The target is the tail completion protein of Prokaryotic dsDNA virus sp.

Target sequence: METNNLERYLESFGKYIVKQARTNLTKGKKNVDKNLYNSLSFKVVEDSGGFTLKLYMSDYGKYVDKGVSGTKKAQKYTDYKGETKTTPYKRAKQPPSGLIERWIKKRGIRGRVDKKWKSAGNKGGQFITDKSFAFLISRSIKFNGTKGISFFQRPLMLGLKRFRNEMLSAVKKDILNTLDKAPNTTVK

Starting binder sequence: DDDKEEFEDDDNNLRLTSTHTMSFTDTDDDGTTEILIVTVTLTITIDKETGDIELTPRLSPTFIN

Computed backbone of the complex, before any changes:
């Protein structure tokens, strides 16, 4: 039996997921790590039982997708079923503050001392140095972790809502082509 | 009955298995009616260590009559 429509559909679905995941990285991230963007790929492999669609990302992808809990706070993400889940990843790595400093400079983001910090002898509303701000951000990531952005889970959720029906439609076409029969074949 | 789902969560994998059955009825030139039943099992596997995802459809055809 030829399964050309099933194989073609799996390749189309893989392309769709990768394209949408890349779009979500662009929307949610401002070029901090292009390595993750470029690492997204898929492969359709044939085995004795049919075809398998494999979806890949870099090792860091799972941490960006699902988030990482900090030492003081559990973090959450939205899974492929649309449900809020606690990330299975417990310890956020503290990024080097130098990388954070470059990022905030590139974005034009500035830190301000808030009003309640006045009790420590500082005037509220003043800007702090980018180096100090980057250090505070870096420590916050260690303590609080990072929330998952679901860049991969979201396209998977949306795609999987129709994957079964579309995959079954492709299988139906392959079966009908194998049977070489009139279009009166009934599918239940 | 045609759509069954099974969820498995172990140390290494999250696995969802669903099954759907299709039937095809055909009458050949001599008037004989045959029924082909195709069961499609879809397994979705998420590797907990790597985050990799696999989607595996498998077909099980059965002829009746």
């Amino acid at each position: 039996m030829e399964t050309n429509n099933l194989e073609r559909y799996l390749e189309s679905f893989g392309k769709y997921i990768v394209k949408q995941a890349r779009t979500n990285l662009t929307k949610g991230k401002k070029n901090v790590d292009k390595n993750l963007y470029n690492s997204l790929s898929f492969k359709v492999v044939e085995d004795s039982g049919g075809f398998t669609l494999k979806l890949y990302m870099s090792d860091y992808g799972k941490y960006v997708d699902k988030g990482v809990s900090g030492t003081k706070k559990a973090q959450k993400y939205t899974d492929y079923k649309g449900e809020t889940k606690t990330t299975p990843y417990k310890r956020a790595k503290q990024p080097p503050s130098g990388l954070i400093e470059r990022w905030i400079k590139k974005r034009g983001i500035r830190g301000r001392v808030d009003k309640k910090w006045k009790s420590a002898g500082n005037k509220g509303g003043q800007f702090i140095t980018d180096k100090s701000f980057a250090f505070l951000i870096s420590r916050s990531i260690k303590f609080n972790g990072t929330k998952g952005i679901s860049f991969f889970q979201r396209p998977l959720m949306l795609g999987l809502k129709r994957f079964r029906n579309e995959m079954l439609s492709a299988v139906k076409k392959d079966i009908l082509n194998t049977l070489d029969k009139a279009p009166n074949t009934t599918v239940k | 009955d045609d759509d069954k789902e099974e969820f498995e969560d172990d140390d290494n994998n999250l696995r969802l298995t669903s099954t759907h059955t299709m039937s095809f009825t055909d009458t050949d030139d001599d008037g004989t009616t045959e029924i082909l039943i195709v069961t499609v099992t879809l397994t979705i596997t998420i590797d907990k260590e790597t985050g990799d995802i696999e989607l595996t459809p498998r077909l099980s055809p059965t002829f009746i009559n």

All structures and binding effects here are model predictions, so experiments might show otherwise.

## Trial 1

The binder mutations Leu42Phe and Glu49Tyr are together predicted to be deleterious. On strand 3, Phe42 keeps leucine's packing against target Phe163 and Met167 and adds Arg164, while loop residue 49 retains its backbone hydrogen bond to target Lys62. On strand 4, however, Thr56 loses its hydrogen bond to target Thr52, and Pro57 leaves target Met167. The larger ring may crowd that strand, though neither mutation is isolated. The starting design remains the parent sequence.

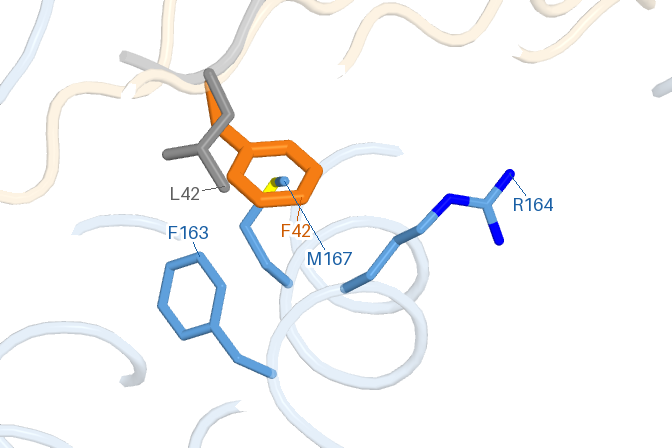
Leu42Phe beside target Phe163, Arg164 and Met167, with the old side chain gray, the new one orange and target residues blue. Each close-up shows one of several predicted models, with close polar atoms joined by dashes; only those that persist from model to model count as bonds in the text.

## Trial 2

Thr56Asp alone is predicted to be deleterious and is dropped. The binder's threonine hydrogen-bonds to target Thr52, but with aspartate the complex cannot be modelled confidently, so there are no reliable new contacts to explain the result.

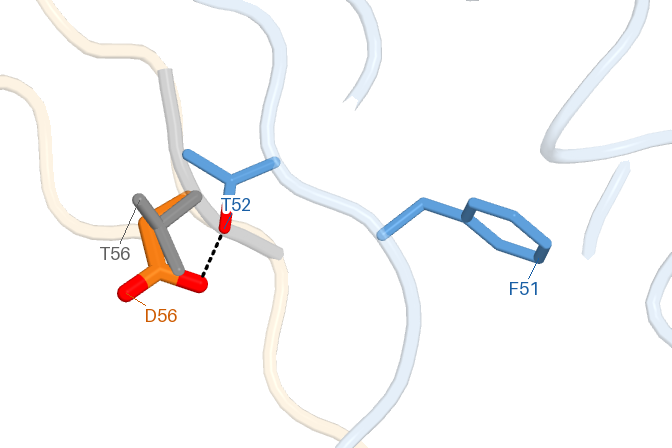
Thr56Asp with target Phe51 and Thr52.

## Trial 3

Combining Asp3Asn with Pro57Ile is predicted to be beneficial. Asn3, on strand 1, gives up the salt bridge to target Arg164. Ile57 keeps proline's packing on target Leu10 and Met167, trades Leu6 for Phe163, and forms a backbone hydrogen bond with target Phe51. Binder Leu59 gains another with target Gly49. Proline has no backbone NH, so replacing it plausibly lets strand 4 pair further along the target's strand, although the two mutations are not separated. Both enter the parent sequence.

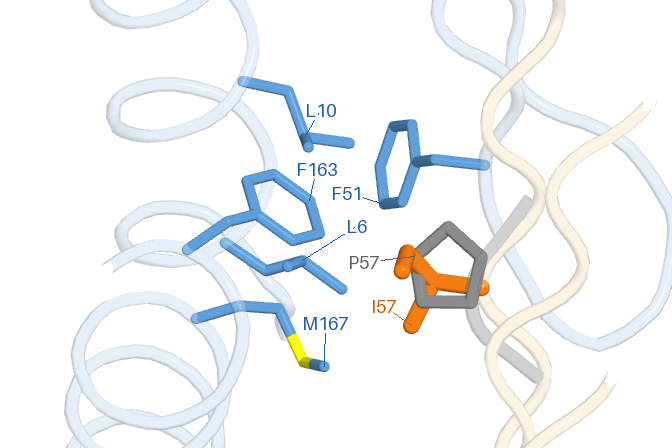
Pro57Ile among target Leu6, Leu10, Phe51, Phe163 and Met167.

## Trial 4

Val38Phe, Val40Ser and Glu49His come out as strongly deleterious in the prediction and are discarded. On strand 3, Phe38 keeps target Ile175 and reaches Met1, but Ser40 only grazes target Met167 and Leu168, against which valine packs. Binder Met22 also loses target Val171, while His49 preserves the backbone bond to Lys62. A small polar residue facing a hydrophobic helix surface is a likely cost, and the bulk of Phe38 may contribute.

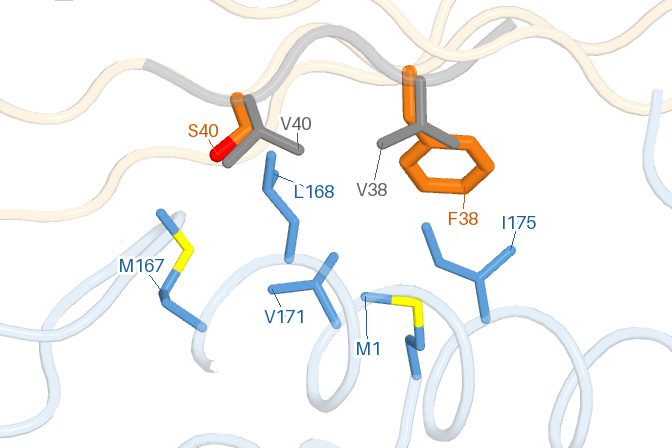
Val40Ser and Val38Phe with target Met1, Met167, Leu168, Val171 and Ile175.

## Trial 5

Met22Leu with Leu55Ile is predicted to be neutral. On strand 2, Leu22 keeps target Lys172 but loses Leu168 and Val171. Binder Ile55 reproduces leucine's packing on target Phe13, Leu53 and Phe163, along with the backbone bond to Leu53. New contacts from binder His20 to target Arg164 and from Leu59 to target Met1 may offset the losses. The parent sequence is unchanged.

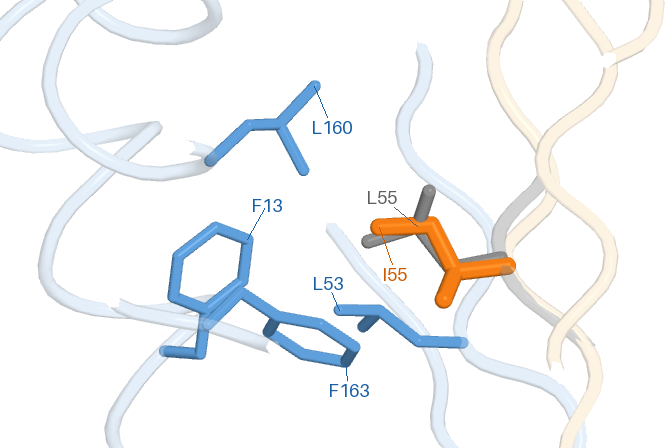
Leu55Ile among target Phe13, Leu53, Leu160 and Phe163.

## Trial 6

The prediction for Phe7Tyr and Phe24Ser is neutral, and neither is kept. Binder residue 7 hardly meets the target in either form. Phe24 covers target Lys172, Ile175, Leu176 and Leu179, whereas serine only brushes Ile175 and Leu179. Other packing shifts both ways: binder Met22 picks up target Ile175, for example, while Ile53 loses target Leu55 and Phe152. The contacts do not fully explain why removing the ring costs so little.

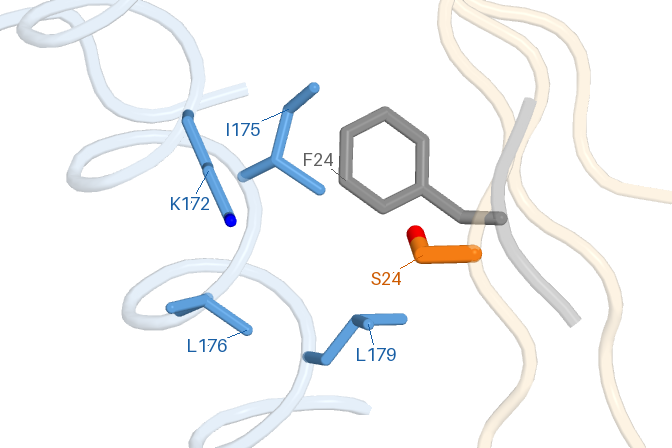
Phe24Ser facing target Lys172, Ile175, Leu176 and Leu179.

## Trial 7

Val38Leu, Glu49Thr and Glu54Asp are jointly predicted to be neutral. Leu38 still packs on target Ile175, and Thr49 keeps the backbone bond to Lys62. Asp54 stays against target Thr52 and exchanges packing on Lys54 for a salt bridge with it. Elsewhere, binder Asp52 gains target Tyr56 and Met22 loses target Val171. Each position keeps roughly its role, which may explain the even result. The parent sequence stands.

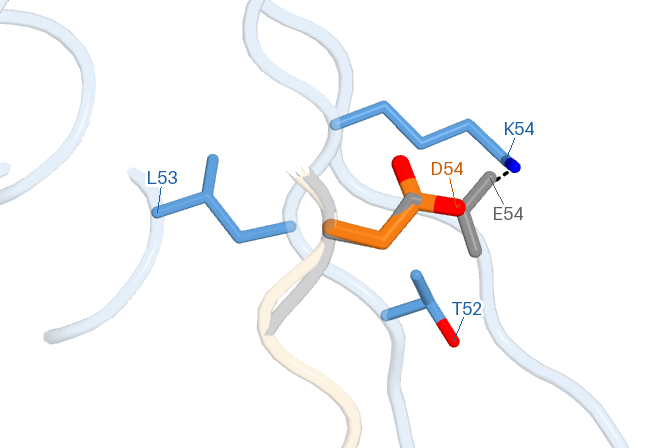
Glu54Asp beside target Thr52, Leu53 and Lys54.

## Trial 8

Together, Asp26Thr, Asp52Trp and Ile53Glu are predicted to be deleterious. Thr26 gains packing on target Leu179, and Trp52 on target Leu55 and Tyr56. Glu53 keeps the backbone bond with target Leu55 and adds a hydrogen bond to Gln153, but no longer packs on Leu55. Its carboxylate lies against target Phe152 and Leu156, and shielding that charge from water may cost more than the new contacts return. All three mutations are dropped.

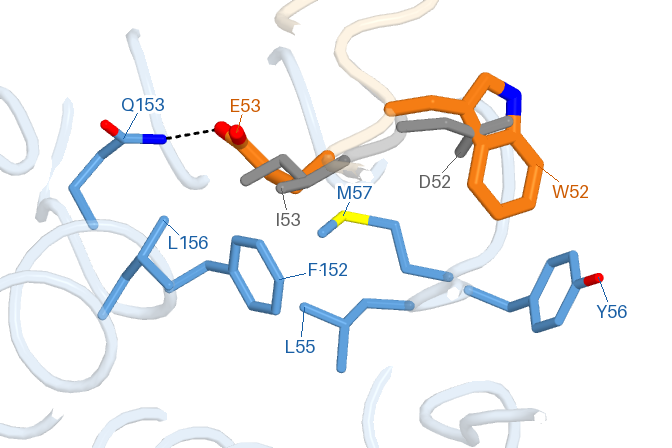
Ile53Glu and Asp52Trp with target Leu55, Tyr56, Met57, Phe152, Gln153 and Leu156.

## Trial 9

For Val38Tyr, Glu49Gln and Leu55Tyr, the predicted effect is deleterious, and the parent sequence is retained. Tyr38 adds target Met1 to Ile175, and Gln49 keeps the backbone bond to Lys62. Binder Tyr55 retains leucine's contacts and also reaches target Leu55. The contacts give no clear explanation, though large rings bearing hydroxyls may fit these hydrophobic sites less well than aliphatic side chains do.

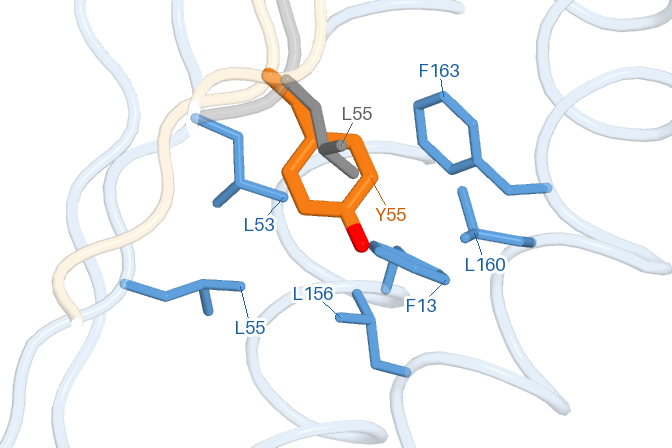
Leu55Tyr among target Phe13, Leu53, Leu55, Leu156, Leu160 and Phe163.

## Trial 10

Leu14Ile, His20Thr and Thr56Asp are predicted to be beneficial as a set, and all join the parent sequence. On strand 2, Ile14 comes just within reach of target Tyr80, and Thr20 packs on Leu168 as histidine does. Asp56 keeps the hydrogen bond to target Thr52. Binder Arg58 gains packing on target Gly50 and a hydrogen bond to the Phe51 backbone, which may outweigh packing lost by binder Met22 and Leu55. Since Thr56Asp alone is predicted to be deleterious in trial 2, its effect seems to depend on the surrounding sequence.

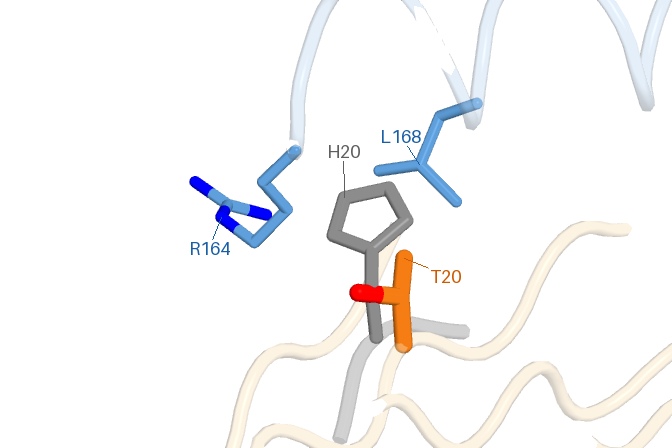
His20Thr near target Arg164 and Leu168.

## Trial 11

On its own, Leu55Ile is predicted to be neutral. Isoleucine keeps the backbone bond with target Leu53 and the packing on Phe163, and restores side-chain contact with Leu53. Binder Phe24 and Thr25 also engage the target's C-terminal end, and Ile57 reaches target Leu6, without a clear benefit. The site appears to accept either isomer, and the parent sequence keeps leucine.

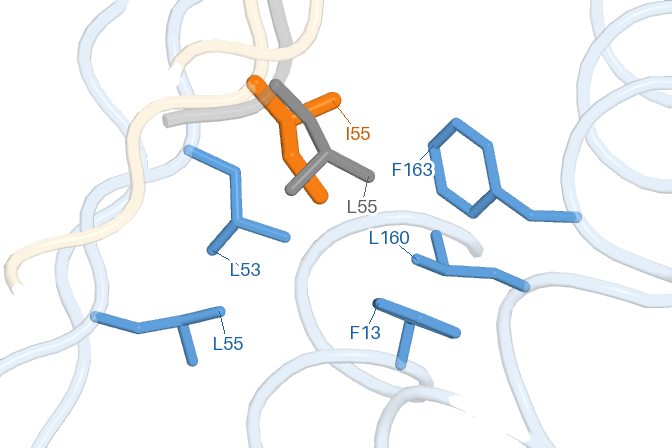
Leu55Ile with target Phe13, Leu53, Leu55, Leu160 and Phe163.

## Trial 12

Leu36Pro paired with Asp56Gly is predicted to be strongly deleterious. Pro36 loses leucine's light contact with target Ile175 and Leu179, and Gly56 loses the hydrogen bond to target Thr52. Despite some new packing elsewhere, binder Phe24 leaves target Lys172 and Ile175, and Arg58 leaves Gly50. Proline interrupts backbone hydrogen bonding and glycine adds flexibility, so either could unsettle its strand. Neither is carried forward.

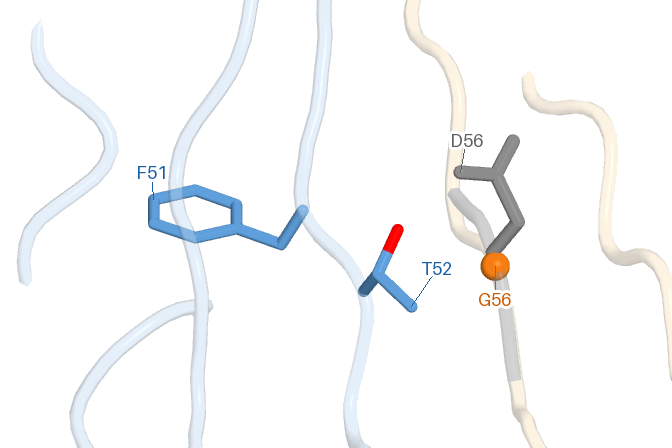
Asp56Gly beside target Phe51 and Thr52.

## Trial 13

The combination of Met22Leu, Thr25Val and Leu55Ile is predicted to be neutral. Residue 22 moves from target Leu168 to Lys172, Val25 only skims target Thr185 to Val187, and Ile55 again adds packing on target Leu53. Binder Ile57 gains target Leu6 and Phe163, while Asn3 loses a hydrogen bond to target Arg164. These small exchanges seem to cancel, and the parent sequence stays as it is.

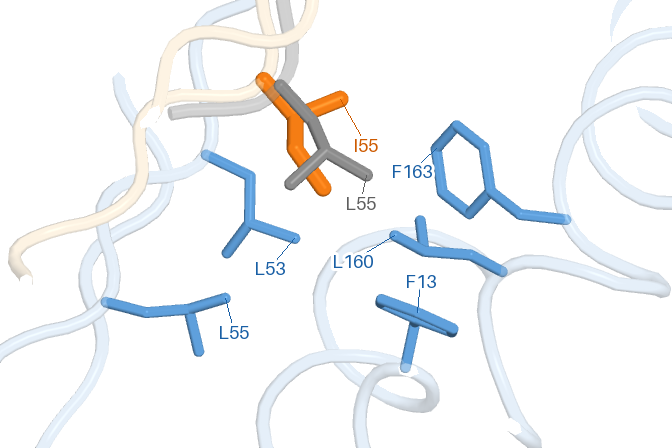
Leu55Ile surrounded by target Phe13, Leu53, Leu55, Leu160 and Phe163.

## Trial 14

The single mutation Ile46Phe is predicted to be beneficial and is adopted into the parent sequence. Both side chains pack from strand 3 onto Tyr80 in a target loop, and the only new contact is between binder Leu59 and target Met1. An aromatic ring may offer the tyrosine a broader, flatter surface, though the contacts alone do not establish this.

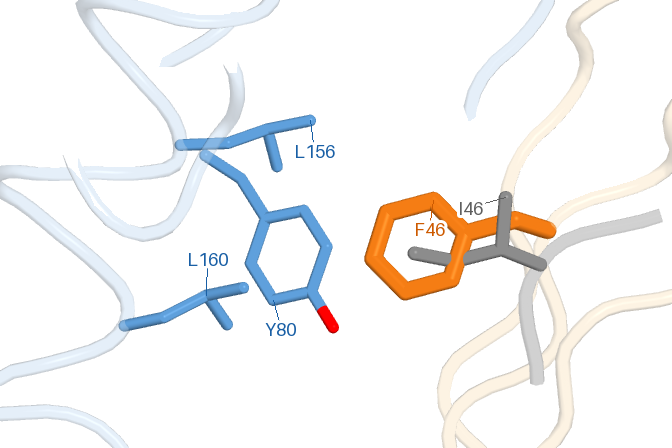
Ile46Phe with target Tyr80, Leu156 and Leu160.

## Trial 15

Gly51Glu and Ile57Ser are together predicted to be strongly deleterious and are discarded. In the parent sequence, Gly51 lies close to target Met57, Lys62 and Phe152, while Ile57 packs on target Leu10 and Met167 and pairs with the Phe51 backbone. The mutant yields no reliable binding arrangement. Glutamate may lack room, or serine may leave the hydrophobic site unfilled, but the two effects cannot be separated.

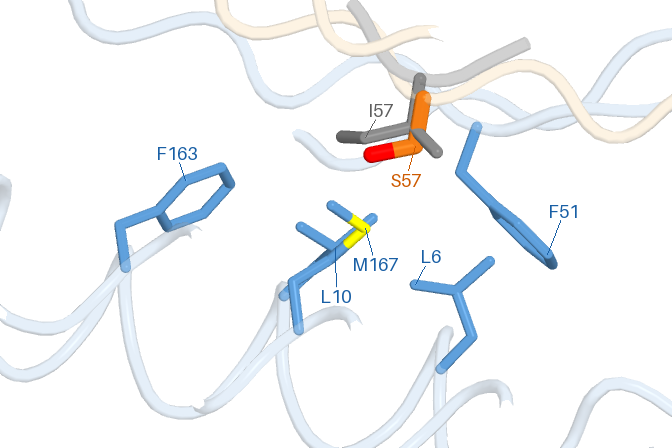
Ile57Ser among target Leu6, Leu10, Phe51, Phe163 and Met167.

## Best design and what the target favors

The best design comes from trial 14 and carries Asp3Asn, Leu14Ile, His20Thr, Ile46Phe, Thr56Asp and Pro57Ile. It is predicted to be far better than the start, with a confidently modelled interface.

Final binder sequence: DDNKEEFEDDDNNIRLTSTTTMSFTDTDDDGTTEILIVTVTLTITFDKETGDIELDIRLSPTFIN

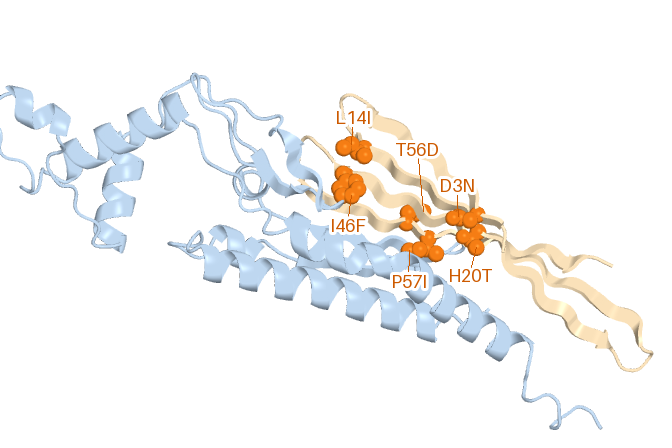
The whole final complex, with the target pale blue, the binder pale orange and side chains that differ from the start as orange spheres.

The predictions favor continuous strand pairing, with binder residues 53, 55, 57 and 59 bonding to the backbones of target Leu55, Leu53, Phe51 and Gly49, respectively. Aliphatic side chains suit these positions: isoleucine at 53 and 57, leucine or isoleucine at 55, and leucine at 59. Between them, polar residue 56 hydrogen-bonds to target Thr52, and Arg58 forms a salt bridge with target Asp47.

On strand 3, the favored designs have medium-sized hydrophobic residues at 38, 40 and 42, against the target helix bearing Phe163, Met167, Leu168 and Ile175, and phenylalanine at 46 against target Tyr80. Binder positions 22 and 24 appear more tolerant, and residue 49 holds target Lys62 through its backbone with every side chain tried.

The predictions disfavor combinations that put serine at binder position 40 or 57, glutamate at 51 or 53, aromatic rings at 38, 42 or 55, proline at 36 or glycine at 56, although none of these is tested alone. Additional contacts do not by themselves improve predicted binding.